How does an antibody grip a surface where greasy side chains sit right beside charged ones? Covering a leucine or phenylalanine is usually favorable, but covering an aspartate or lysine strips away water that the binder must replace with polar partners. This site on a TIR domain-containing protein from Mesoplasma florum mixes both kinds across helix, strand and loop.

The target sequence, possibly one domain of the protein, is: MAKNIFISYVHKMNEIDKNKLSNILKLLEYNDCSVKKGEIKEKINDKKIFKEIKINYLSKADITIVLLDQHTMHRKHVDWEIKHSLKLLKKEKLEKIIFLFLKDYSNNNLFSEENCGKRISRIFNNNLASFDYFDNVIKDNKLIDILIKYSFNQNSKNFKGVMYKKLKQNLDCKICEKIN

The starting binder is an antibody Fv: VH: DVQLQESGPSLVKPSQTLSLTCSVTGDIRFAHYWSWIRKFPGNRLEYMGFVLQNIGEEYNPSLKSRISITRDTSKNQYYLDLNSVTTEDTATYYCANVGPQYWGQGTLVTVSA VL: DIVLTQSPATLSVTPGNSVSLSCRASQSVGKFLHWYQQKSHESPRLLIKYASQLLSGIPSRFSGSGSGTDFTLSINSVETEDFGMYFCQQGYEDPLTFGGGTKLEIK

Every structure and binding verdict here comes from computation, and none from experiment. Numbering runs sequentially along each chain, without an antibody scheme. Binder residues are marked heavy-chain or light-chain, and unmarked numbered residues are the target's. Each round applies script-chosen changes to the parent, the best design so far.

What does a negative charge in CDR-H1 do? Heavy-chain Ala31→Asp replaces a residue with no lasting target contact. The variant underperforms badly in silico and is dropped. It settles into no reliable pose, so contacts cannot explain the result, though repulsion from the site's aspartates is plausible.

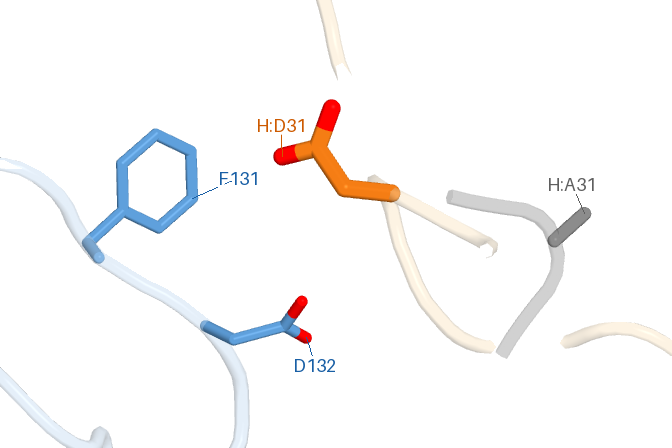
Heavy-chain Ala31→Asp is overlaid on the parent's pose near Phe131 and Asp132, with the old side chain gray, the new one orange and target residues blue. These views use one predicted model apiece and draw its polar contacts as dashes; the text goes by what most predictions agree on, which may be fewer bonds.

What if two amides become charged, through heavy-chain Asn54→Arg and heavy-chain Asn97→Glu? The first, in CDR-H2, rests against Phe131, and the second, in CDR-H3, hydrogen-bonds to Asp140. The pair is predicted to weaken binding greatly, so the parent stays. The pose shifts, and while the arginine still touches Phe131, the glutamate lies close to Asp140. Trading a hydrogen bond for repulsion is a likely cost, although neither change is tested alone.

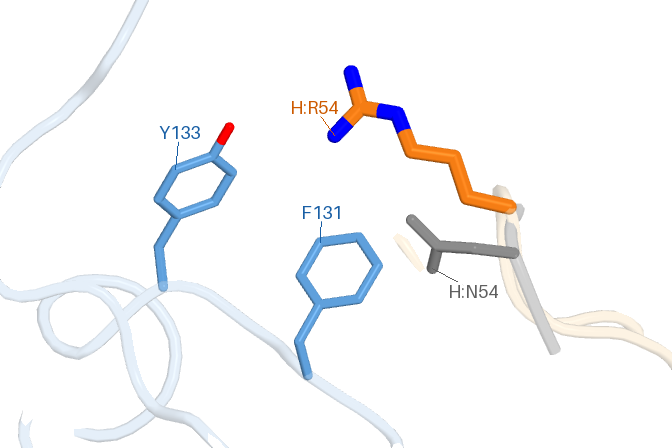
Heavy-chain Asn54→Arg appears beside Phe131 and Tyr133, with the parent overlaid on the new pose.

How does heavy-chain Asn54→Ser fare, shortening that same side chain against Phe131? It outperforms the parent in silico and is carried forward. The serine touches both Ser130 and Phe131 and hydrogen-bonds to the Phe131 backbone, while heavy-chain Gln53 also comes to rest on Phe131. A compact polar group probably lets the loop fit more closely against this strand.

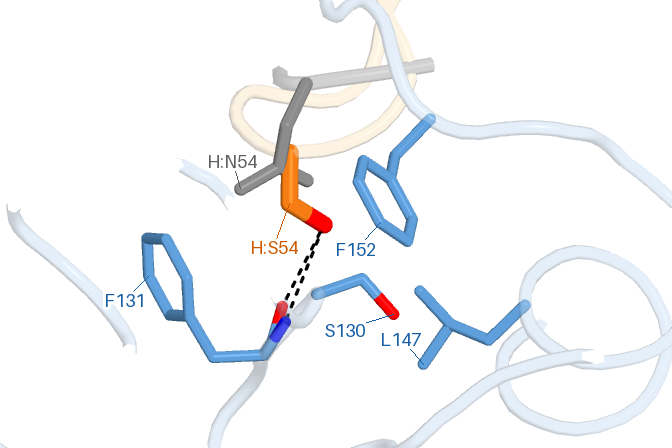
Heavy-chain Asn54→Ser is shown with Ser130, Phe131, Leu147 and Phe152.

Does the hydroxyl matter, or only the size? Heavy-chain Ser54→Ala removes that group from beside Ser130 and Phe131. Predicted binding weakens, and serine stays. Alanine still touches Ser130 but loses both the packing and the hydrogen bond with Phe131, which suggests that being small is not enough.

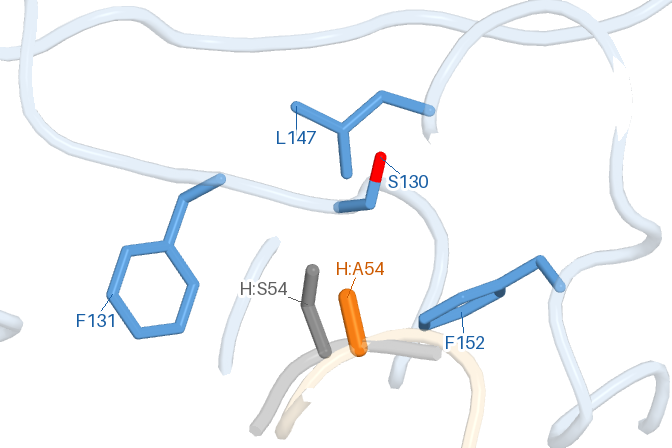
Heavy-chain Ser54→Ala is shown with Ser130, Phe131, Leu147 and Phe152.

What comes of pairing heavy-chain Phe30→Tyr with light-chain Lys31→Thr? The CDR-H1 phenylalanine lies against Asp135, Asn136 and Lys139, while the CDR-L1 lysine has no regular partner. The variant roughly matches the parent in silico and is not adopted. Tyrosine keeps only the Asn136 contact and threonine finds none, so the lost packing may be worth little.

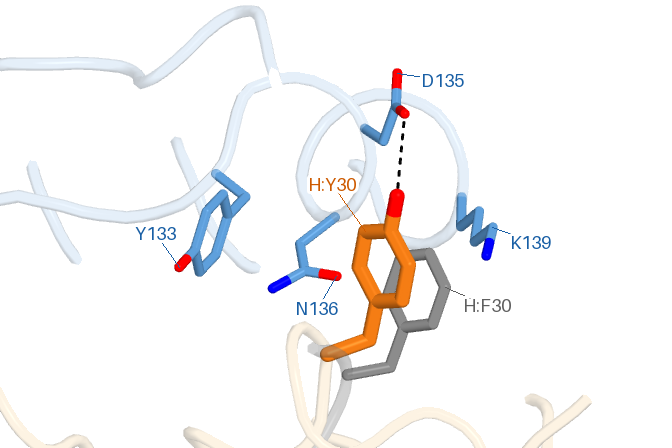
Heavy-chain Phe30→Tyr is drawn among Tyr133, Asp135, Asn136 and Lys139.

And heavy-chain Tyr33→His with heavy-chain Gly99→Tyr? The old CDR-H1 tyrosine covers Asn136, Asp140 and Leu143, and the CDR-H3 glycine makes a backbone hydrogen bond to Asp140. This combination underperforms by a wide margin in silico and is discarded. Histidine keeps Asn136 and Leu143 but loses Asp140. The new tyrosine retains the backbone bond and presses on Asp140 and Lys142, while neighboring heavy-chain Val98 loses its hold on both. Added bulk may be disturbing CDR-H3, though the two changes are not separated.

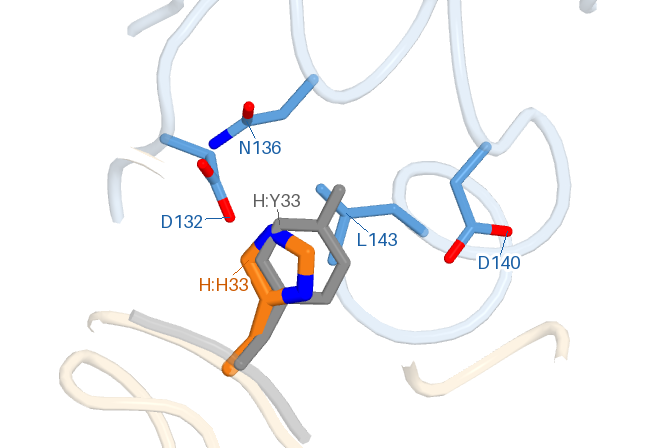
Heavy-chain Tyr33→His appears with Asp132, Asn136, Asp140 and Leu143.

What happens when one loop loses a histidine and another gains one? Heavy-chain His32→Phe alters a contact with Tyr133, and heavy-chain Leu52→His alters one with Leu143. Together they are predicted to strengthen binding, and both join the parent. The phenylalanine nestles among Leu110, Phe131, Asp132 and Tyr133, while the new histidine hydrogen-bonds to Asp132 and the Phe131 backbone. The pair seems to serve both sides of this strand's chemistry, covering its rings and satisfying its polar groups.

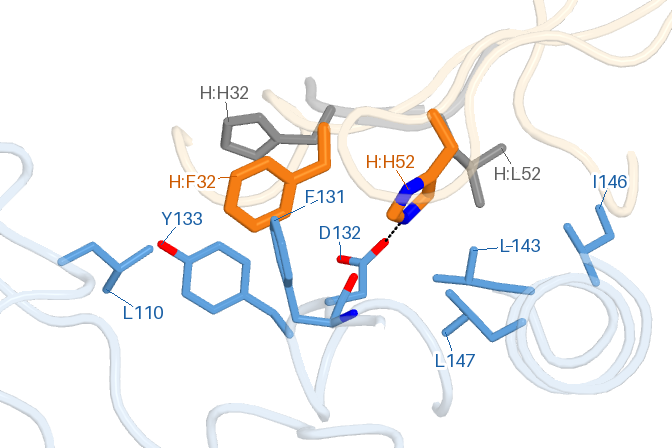
Heavy-chain Leu52→His and heavy-chain His32→Phe are shown with Leu110, Phe131, Asp132, Tyr133 and Leu143.

How does heavy-chain Ala31→Asp behave in this updated parent, where the alanine still lacks a stable contact? Again predicted binding falls sharply, and the change is rejected. The aspartate finds no partner, and hydrogen bonds disappear between heavy-chain Tyr33 and Asp140 and between heavy-chain His52 and the Phe131 backbone. Charge acts at a distance, so an acid may unsettle this aspartate-rich region without touching it.

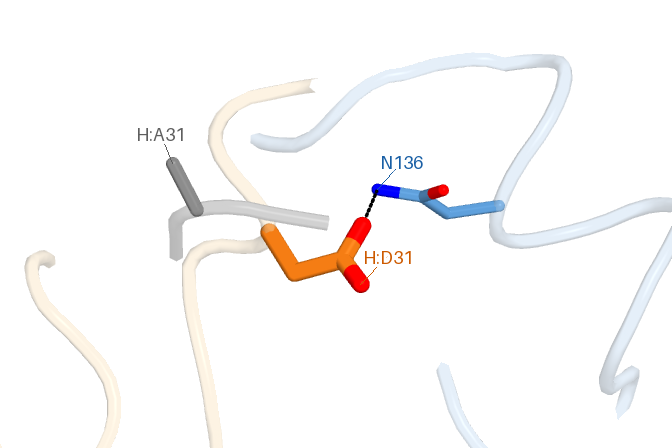
Heavy-chain Ala31→Asp is drawn with Asn136.

What about changing both chains, with heavy-chain Ile28→Lys, heavy-chain Tyr33→His, light-chain Phe32→Gln and light-chain Gly91→Ser? The CDR-H1 isoleucine has no persistent contact, while the tyrosine touches Asn136 and Leu143 and hydrogen-bonds to Asp140. The CDR-L1 phenylalanine leans on Leu28 and Glu29, and the CDR-L3 glycine grazes Lys142. The set outperforms in silico and becomes the parent.

Lysine now lies against Tyr133, and histidine hydrogen-bonds to Asp132 while keeping Asn136 and Leu143. Glutamine retains Leu28, and serine makes a backbone hydrogen bond to Lys142, which light-chain Leu96 now touches too. Better pairing of the target's charged groups may explain the gain, but no single change can claim it. The same histidine change appears in an earlier losing pair, a reminder that a group's result does not judge each member.

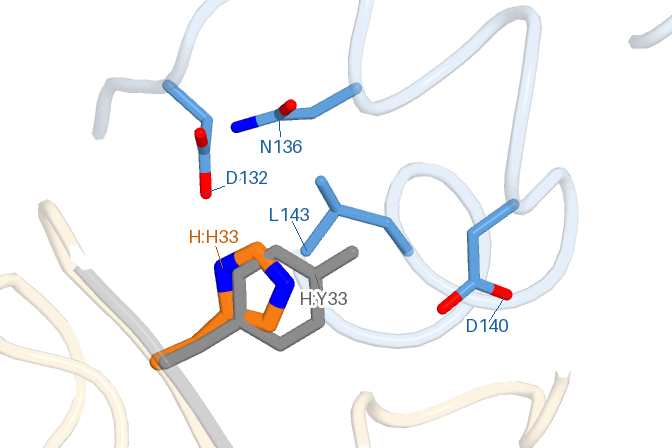
Heavy-chain Tyr33→His sits among Asp132, Asn136, Asp140 and Leu143.

How does the interface respond to heavy-chain Lys28→Asn, heavy-chain Phe50→Ile, heavy-chain Ile55→Phe and light-chain Tyr92→Trp? The lysine touches Tyr133. In CDR-H2, the old phenylalanine and isoleucine both cover Ile146 and Tyr150, with the isoleucine also reaching Leu147. The CDR-L3 tyrosine only brushes Glu29 and Lys149. Binding is predicted to weaken severely, so none is kept. Although tryptophan gains a backbone hydrogen bond to Lys149, asparagine scarcely reaches Tyr133, and both CDR-H2 positions let go of Ile146, the new phenylalanine moving to Ser130 and Phe152. Poorer coverage of the hydrophobic helix face is one likely cause.

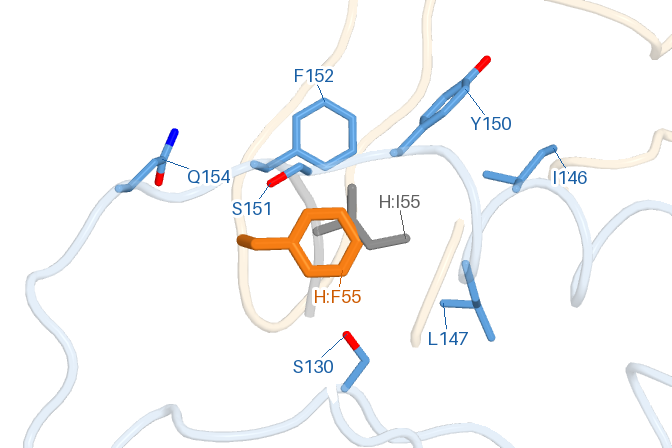
Heavy-chain Ile55→Phe appears with Ser130, Ile146, Leu147, Tyr150 and Phe152.

What follows from heavy-chain His33→Asn, heavy-chain Phe50→Tyr, heavy-chain Gln101→Ala and light-chain Tyr50→Phe? The histidine bonds to Asp132 and touches Asn136 and Leu143, and the phenylalanine covers Ile146 and Tyr150. The CDR-H3 glutamine skims Lys139 and Asp140, while the CDR-L2 tyrosine rests on Leu27, Leu28 and Asn141. The variant underperforms in silico, leaving the parent in place. The new light-chain ring keeps its contacts, and asparagine preserves the Asp132 bond but loses Asn136. Tyr150 loses its packing with heavy-chain positions 50, 55 and 58, which may be the main cost.

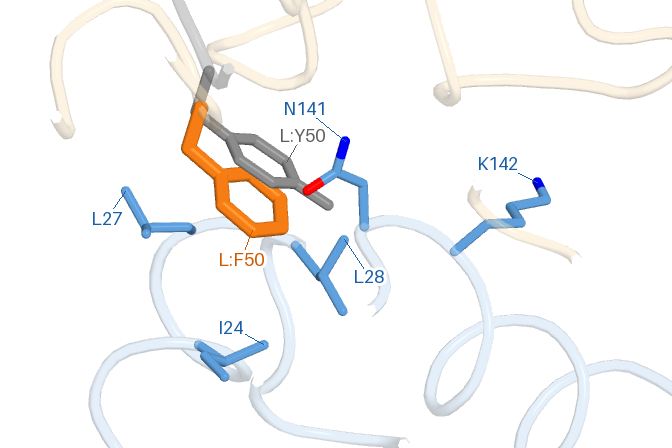
Light-chain Tyr50→Phe is drawn with Ile24, Leu27, Leu28, Asn141 and Lys142.

Where do heavy-chain Lys28→Thr, heavy-chain Ile55→Val, light-chain Tyr92→Pro and light-chain Asp94→Glu lead? Beforehand, the lysine meets Tyr133, the isoleucine covers Ile146, Leu147 and Tyr150, and the tyrosine grazes Glu29 and Lys149. The CDR-L3 aspartate forms a salt bridge with Lys142 and a hydrogen bond with Tyr150. Predicted binding is essentially unchanged, and the parent stands. Threonine loses Tyr133 and valine holds only Tyr150, but proline gains a backbone hydrogen bond to Lys149. Glutamate adds a salt bridge to Lys149 while approaching the like-charged Asp145. Gains and losses plausibly cancel.

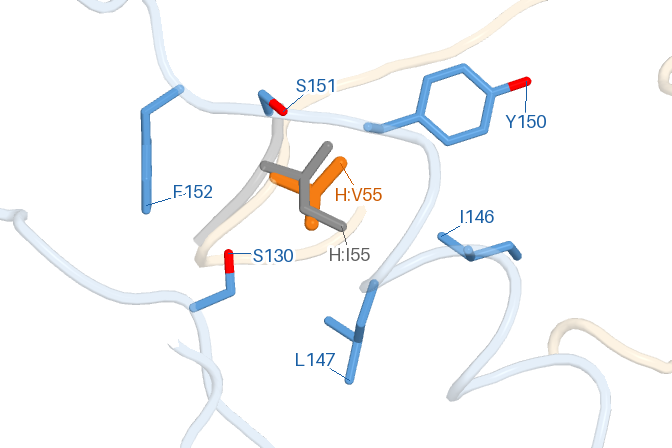
Heavy-chain Ile55→Val is shown with Ser130, Ile146, Leu147, Tyr150 and Phe152.

What does the polar swap heavy-chain Val98→Asn do in CDR-H3? The valine makes a backbone hydrogen bond to Asp140 and sits against Lys142, Leu143 and Ile146. The change is predicted to weaken binding and is set aside. Asparagine makes only glancing contact with Asn136 and Asp140, and heavy-chain His33 loses its bond to Asp132. An amide probably suits this largely nonpolar patch poorly.

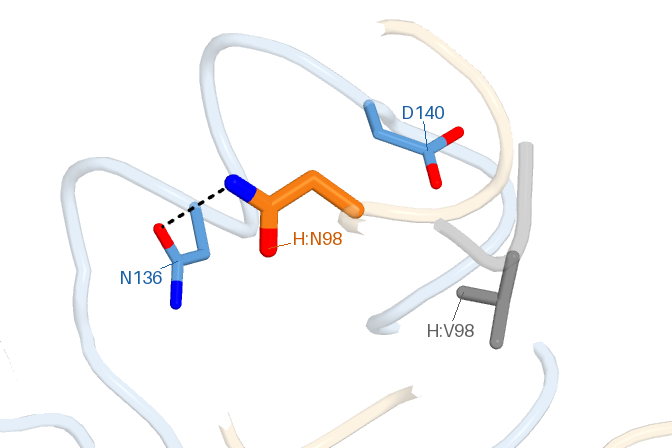
Heavy-chain Val98→Asn appears near Asn136 and Asp140, with the parent overlaid on the new pose.

What about a positive charge, heavy-chain Ala31→Arg, where alanine has no consistent partner? It ties with the parent in silico, more or less, and is not retained. Arginine lies against Asn107 and Tyr133 and hydrogen-bonds to both, but the cost of ordering and dehydrating a long side chain may offset that. Its tolerance suggests that aspartate's trouble here comes from negative charge more than size.

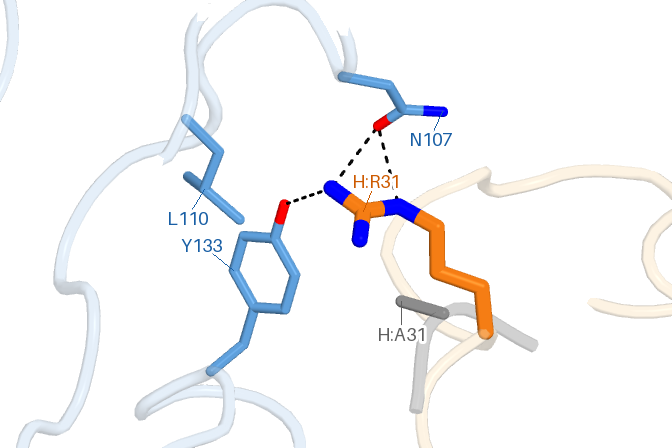
Heavy-chain Ala31→Arg is drawn with Asn107, Leu110 and Tyr133.

How does arginine fare in CDR-H3? Heavy-chain Val98→Arg replaces the residue that bonds through its backbone to Asp140 and touches Lys142, Leu143 and Ile146. The variant underperforms heavily in silico, so valine remains. Arginine keeps only Ile146 and forms no salt bridge with Asp140, while heavy-chain Phe32 slips off Leu110 and Phe111. A long, charged chain seems ill suited to this spot beside Lys142.

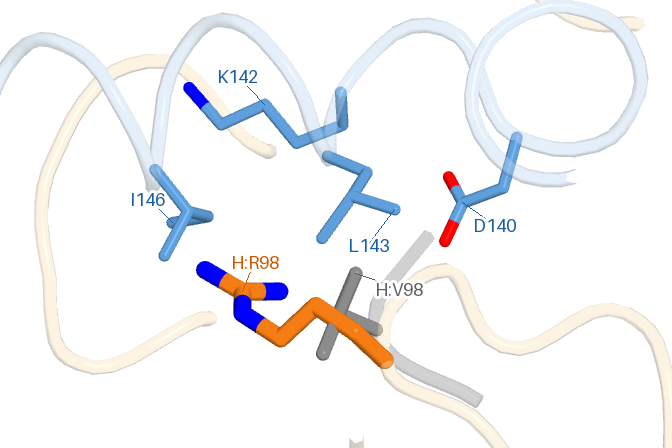
Heavy-chain Val98→Arg is shown with Asp140, Lys142, Leu143 and Ile146.

The best design overall is the parent from the ninth round, which far outperforms the start in silico and has a confidently predicted interface. Its heavy-chain changes are Ile28→Lys, His32→Phe, Tyr33→His, Leu52→His and Asn54→Ser, and its light-chain changes are Phe32→Gln and Gly91→Ser.

Its sequence is: VH: DVQLQESGPSLVKPSQTLSLTCSVTGDKRFAFHWSWIRKFPGNRLEYMGFVHQSIGEEYNPSLKSRISITRDTSKNQYYLDLNSVTTEDTATYYCANVGPQYWGQGTLVTVSA VL: DIVLTQSPATLSVTPGNSVSLSCRASQSVGKQLHWYQQKSHESPRLLIKYASQLLSGIPSRFSGSGSGTDFTLSINSVETEDFGMYFCQQSYEDPLTFGGGTKLEIK

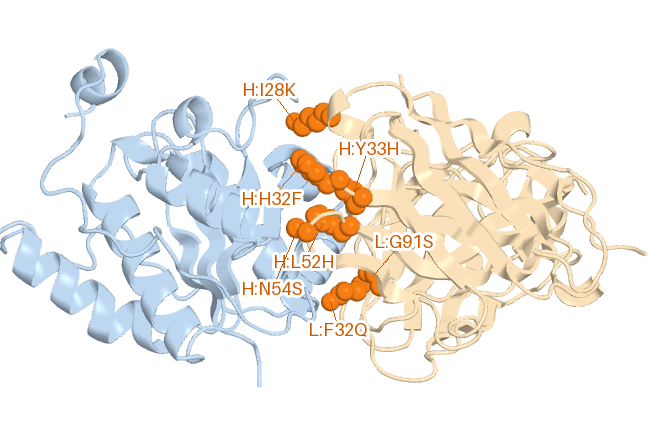
The final complex shows the target in pale blue and the binder in pale orange, with side chains that differ from the start as orange spheres.

So what does this target want? Along the strand from Ser130 to Tyr133, the predictions favor hydrogen bonding alongside aromatic packing. Heavy-chain Ser54, with its small hydroxyl side chain, has the cleanest evidence. The ring of heavy-chain Phe32 and the Asp132-bonding histidines at heavy-chain positions 33 and 52 are supported only in combination with other changes.

From Leu143 to Tyr150, the predictions favor nonpolar cover from heavy-chain Val98 and, less directly, heavy-chain Phe50 and heavy-chain Ile55. The neighboring charges keep polar partners: heavy-chain Asn97 and the CDR-H3 backbone for Asp140, and light-chain Asp94 and the light-chain Ser91 backbone for Lys142.

They disfavor aspartate at heavy-chain position 31 and polar or charged replacements for heavy-chain Val98. An acid at heavy-chain position 97 and bulk at heavy-chain positions 55 and 99 also look worth avoiding, though each is tried only alongside other changes.